# Side-chain changes in a minibinder against the TRUD domain of tRNA pseudouridine synthase D

The target is the TRUD domain of tRNA pseudouridine synthase D from *Erwinia tasmaniensis*: GVPNYFGSQRFGHDGNNLKLAQRWAADEIRVRERSKRSFILSAARSAMFNQVVSDRLAQQGSLCRVLAGDALQLTGRGSWFVAETAEMDSLQQRVDNNELRITAPLPGSGEWGTRDDALSFEQQSLAHEGALIALMERERVDAARRAMLV

The starting design is a minibinder of 94 residues: HSPRELRAARARLRRIRELERQVDAAFRRLAQSALLSPAELQALLAYAKRLLDQIEAVAAEARRSGIEEDRRESSKLLSDGARLIYYIEEVIQQ

The site on the target combines strand residues (L74, W80, F81, V82 and L100), a helix carrying E87, S90, L91 and R94, and loop residues that include R77, G78, S79, E84 and D142. The binder's second helix meets the R77 loop, while its third lies across the strands and reaches the target helix.

All structures and binding effects described here are computed, not measured. Each design adds one mutation to the working design, meaning the best one up to that point, and is compared with it.

## The R77 loop and the target helix

One would expect the D53E variant to bind the target far more weakly than the starting design. Binder D53, in the second helix, forms a salt bridge with target R77. Glutamate keeps the charge but adds a methylene group, and the variant cannot be placed reliably on the target. The pairing may depend on the shorter reach of aspartate, although no dependable structure is available to confirm this. D53 is retained.

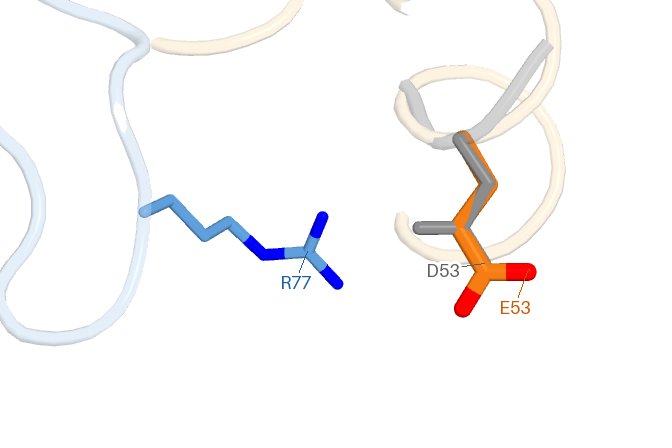
D53E beside target R77, with the old side chain in gray, the new one in orange and the target in blue. These views use one predicted model apiece and draw its polar contacts as dashes; a bond that most other predictions lack is treated as absent in the text.

In terms of predicted binding, E90H is a step backward from the working design. Binder E90, late in the third helix, forms a hydrogen bond with target S90 and a salt bridge with target R94. Histidine preserves the bond to the serine but no longer engages the arginine, which probably accounts for the decline. The mutation is not carried forward.

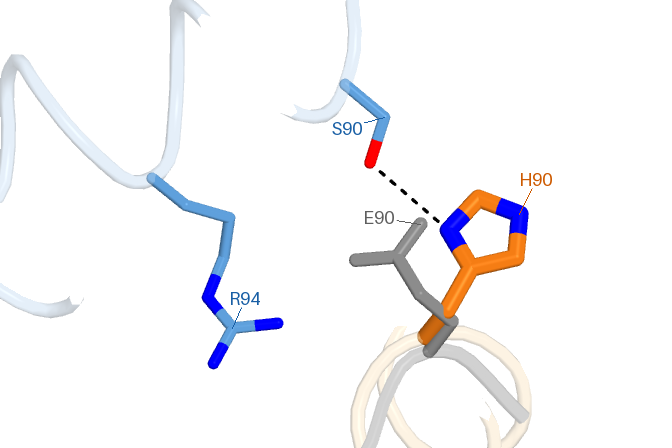
E90H with target S90 and R94.

With E56Y present, the binder's hold on the target is predicted to loosen greatly. Binder E56 lies one turn beyond D53, where it pairs with target R77 and hydrogen bonds to target S79. Tyrosine replaces the carboxylate with a bulky, neutral ring, and no trustworthy bound arrangement emerges. Either the lost charge or the added bulk could be responsible, and E56 stays.

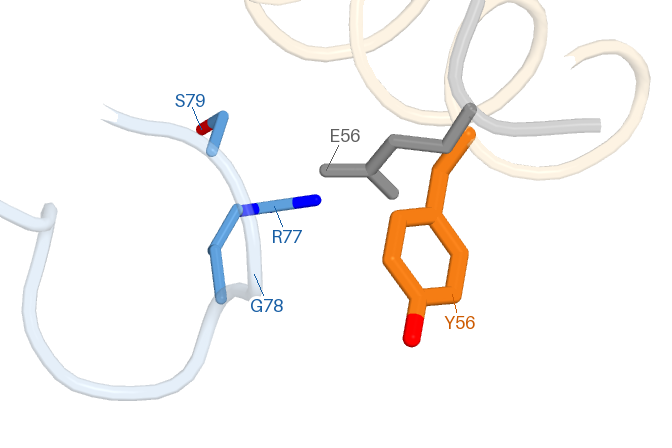
E56Y beside target loop residues R77, G78 and S79.

## The third helix across target S79 to V82

The computed effect of Y86A is a large reduction in target engagement. Binder Y86 rests against target F81, L91, R94 and L100 and hydrogen bonds to target S90, so it spans the strands and the helix. Alanine can neither cover this largely nonpolar surface nor supply a hydroxyl, which may be why the variant has no well-defined position on the target. The working design keeps Y86.

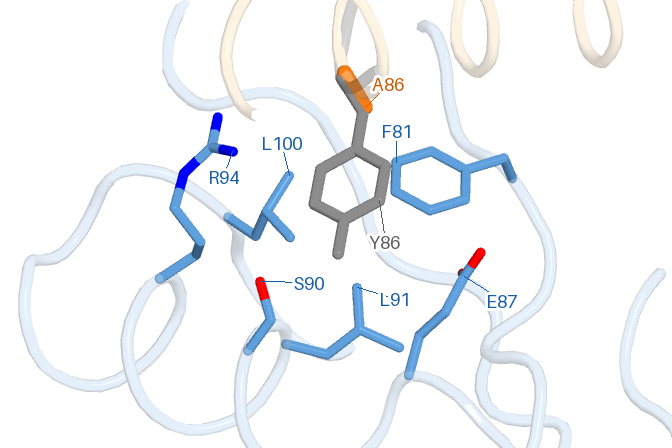
Y86A, laid onto the earlier design's pose, with target F81, E87, S90, L91, R94 and L100.

The binder bearing R83Q is predicted to engage the target far less tightly than the working design does. Binder R83 lies along target F81 and donates a hydrogen bond to the backbone of target V82. With glutamine, the modelled complex is too uncertain to read contacts from. A shorter, uncharged side chain plausibly cannot cover the ring and reach the backbone at once, and the mutation is dropped.

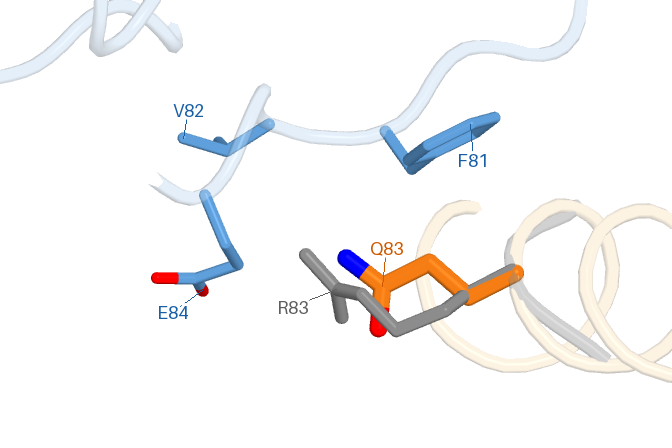
R83Q, superimposed on the earlier design's pose, with target F81, V82 and E84.

The L78Q variant would be expected to bind much more tightly than the working design. Binder L78 only grazes target S79 and W80, whereas glutamine settles against target S79 and forms a hydrogen bond with it. The binder's own S79 also gains a hydrogen bond to the backbone of target W80. This edge of the site offers polar groups that leucine cannot satisfy, so the amide appears to seat the helix better. L78Q enters the working design.

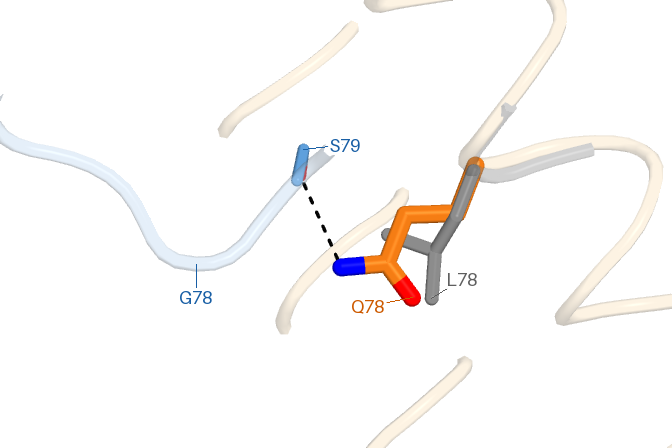
L78Q with target G78 and S79.

## The D142 contact and the second helix

For predicted binding, R71K is neither a gain nor a loss. Binder R71, early in the third helix, leans against target D142 and forms a salt bridge with it. Lysine gives up the close packing but keeps the salt bridge, suggesting that either positive side chain serves here. The working design continues with R71.

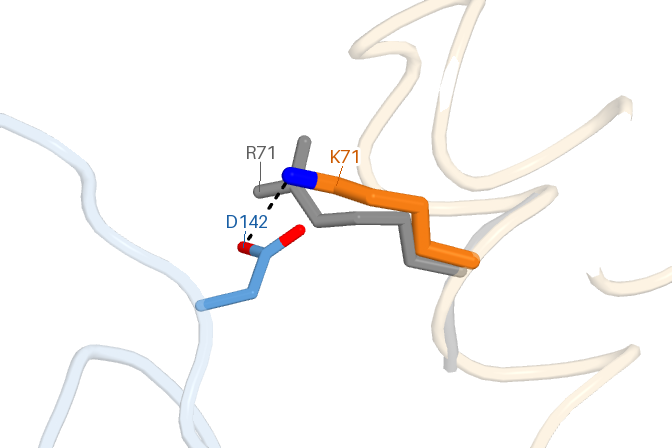
R71K with target D142.

When A46D is present, the binder's modelled hold on the target stays about the same. Position 46 is in the binder's second helix, and neither alanine nor aspartate makes a lasting contact with the target. The added charge is probably too remote to matter, and it is not adopted.

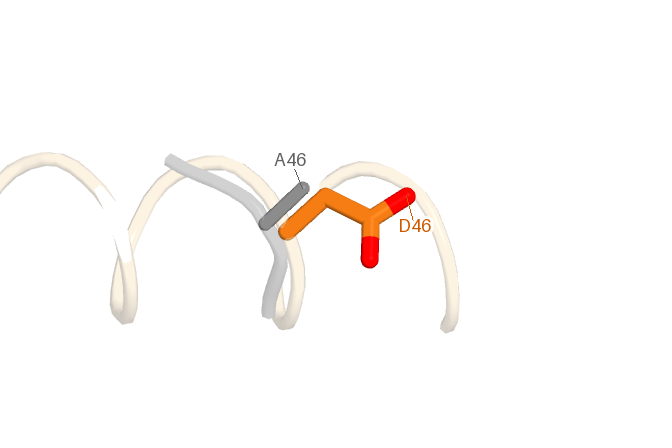
A46D, with no target residue near enough to be drawn.

## The loops around target S79 and D142

Q78H sharply reduces predicted target engagement relative to the working design. Histidine sits against target S79 and W80 and makes its own hydrogen bond to the W80 backbone. However, the bond from binder Q78 to target S79 disappears, as does the one from binder S79 to target W80. The ring seems to disturb a favorable polar arrangement that its new contacts do not replace. Q78 is retained.

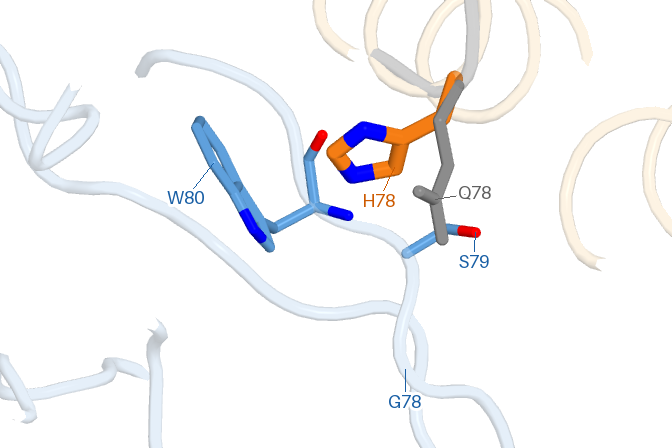
Q78H with target G78, S79 and W80.

The binder carrying R63N is computed to engage the target about as tightly as the working design. Binder R63, in the second helix, only brushes target D142, and asparagine has no persistent partner on the target. Binder Q78 also loses its close fit against target S79, though the hydrogen bond remains. Neither loss appears to matter much, and the working design is unchanged.

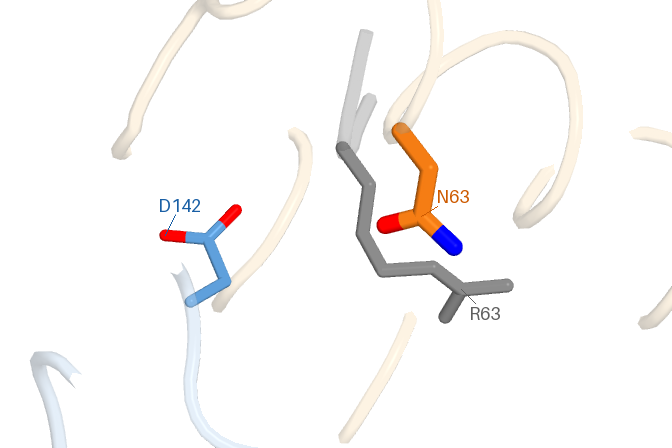
R63N with target D142.

One would expect the Q78S variant to bind about as tightly as the working design. Serine keeps the hydrogen bond to target S79 without the packing that glutamine provides, and binder A82 loses contact with target F81. Glutamine and serine both bond to target S79 and both allow binder S79 to bond to the W80 backbone, while leucine and histidine do neither. These bonds therefore seem more important than the surface covered. With no advantage for serine, Q78 stays.

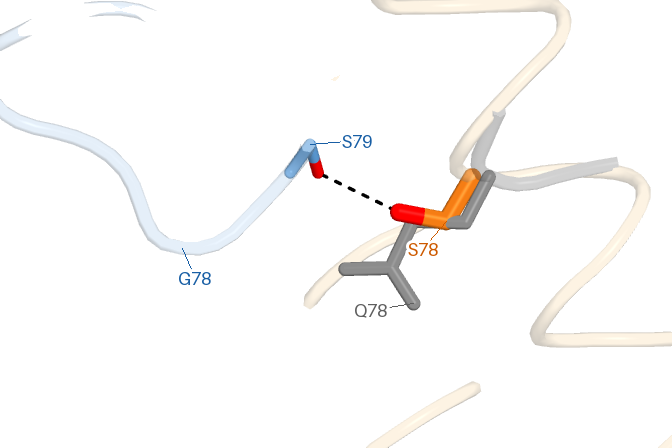
Q78S with target G78 and S79.

In terms of predicted binding, E56Q is a large step backward. Glutamine is close to glutamate in size and could in principle still hydrogen bond to target S79, but it cannot form the salt bridge with target R77. As with tyrosine, no reliable placement on the target results. Lost charge is the simplest explanation for both mutations, and E56 is kept.

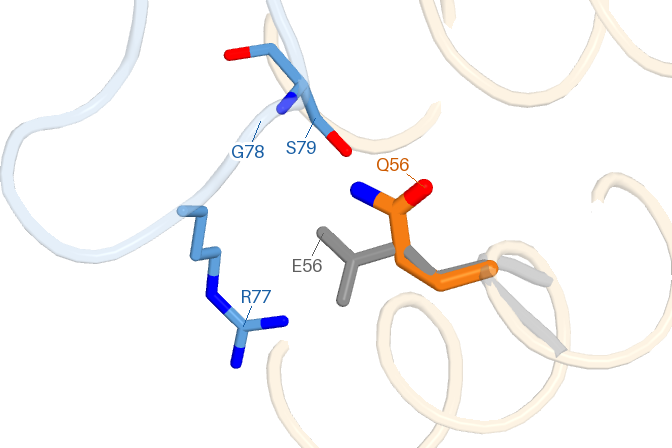
E56Q, overlaid on the earlier design's pose, with target R77, G78 and S79.

## The third helix and target E84 to R94

Provided D80K is present, the binder's hold on the target is predicted to tighten. Neither aspartate nor lysine at this third-helix position contacts the target consistently, but binder R83, one turn away, gains a salt bridge with target E87. Removing a nearby negative charge may free R83 to pair with the target, and the reversal may also suit the acidic surface around target E84 and E87. D80K joins L78Q in the working design.

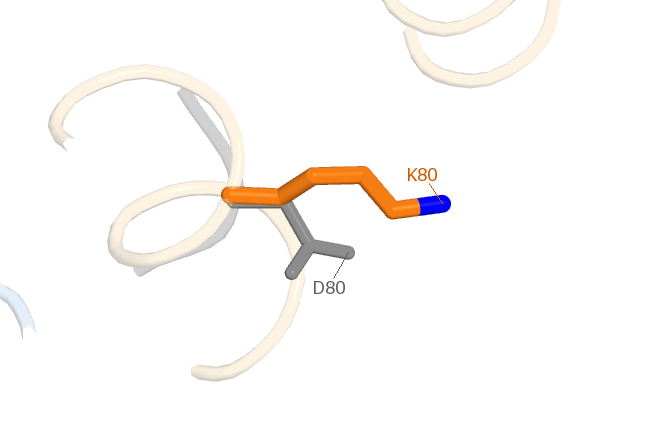
D80K, with no target residue close enough to appear.

The computed effect of Y87R is improved target engagement. Binder Y87 lies against target E87 and hydrogen bonds to it, while arginine makes only glancing contact, so the direct contacts do not explain the gain. Binder R83 now rests against target E84, and the added positive charge may attract the nearby target glutamates from a distance. Y87R is carried forward.

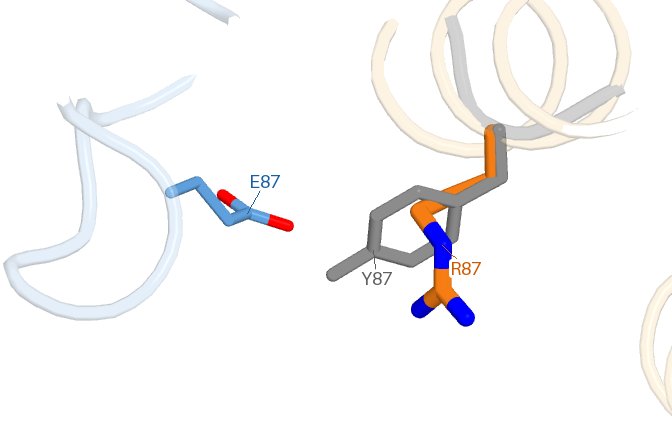
Y87R with target E87.

The binder bearing E90Q is expected to engage the target about as tightly as the working design does. Glutamine gives up the hydrogen bond to target S90 and exchanges the salt bridge with target R94 for a hydrogen bond. Binder Y86 also regains contact with target L100, which had lapsed in the working design. Read alongside E90H, tested in an earlier background, this suggests that a polar link to R94 matters more than the charge itself. E90 remains.

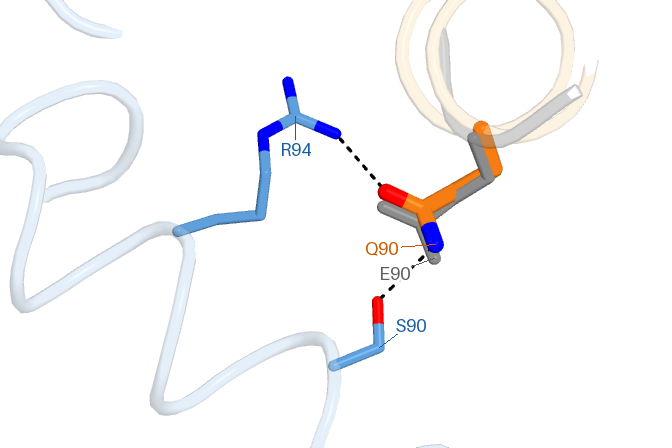
E90Q with target S90 and R94.

For predicted binding, Y86M is a step down from the working design. Methionine touches target F81, R94 and L100 and has a backbone hydrogen bond with R94, but it lacks the tyrosine's contact with target L91 and its bond to target S90. Binder R83 also loses its packing and salt bridge with target E84, and binder E90 its salt bridge with R94. A flexible nonpolar chain apparently fills part of the space that alanine leaves empty, without supporting its neighbors as tyrosine does. Y86 is retained.

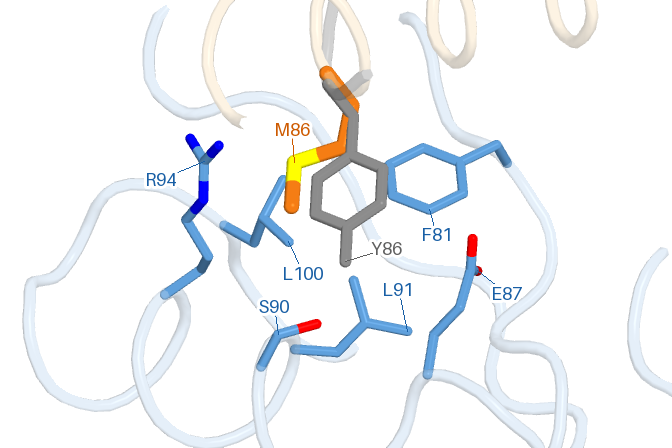
Y86M with target F81, E87, S90, L91, R94 and L100.

## The whole interface

The best design overall is L78Q/D80K/Y87R, which has a confidently modelled interface and is predicted to bind far better than the starting design: HSPRELRAARARLRRIRELERQVDAAFRRLAQSALLSPAELQALLAYAKRLLDQIEAVAAEARRSGIEEDRRESSKLQSKGARLIYRIEEVIQQ

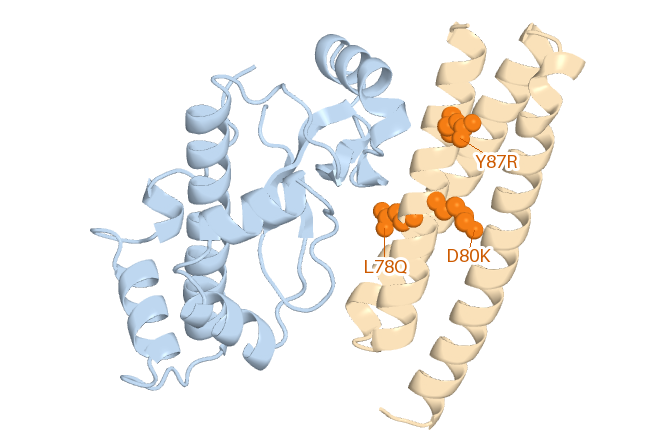
The final complex, with the target in pale blue, the binder in pale orange and the side chains of L78Q/D80K/Y87R as orange spheres.

The predictions favor a binder that meets target R77 with acidic side chains, specifically aspartate at 53 and glutamate at 56. Over target F81, they favor arginine at binder position 83 and tyrosine at 86. Binder position 78 does best with a side chain that hydrogen bonds to target S79, either glutamine or serine, and position 90 with one that engages target R94, either glutamate or glutamine. Lysine at 80 and arginine at 87 improve predicted binding despite little direct contact, possibly by complementing target E84 and E87.

Binder L52, A82 and I85 supply nonpolar contacts and binder E89 pairs with target R94, but their importance is untested. Binder positions 46, 63 and 71 tolerate the mutations tried. The predictions argue against lengthening D53, neutralizing E56, exchanging R83 for glutamine, replacing Y86 with alanine or methionine, and placing histidine at 78 or 90.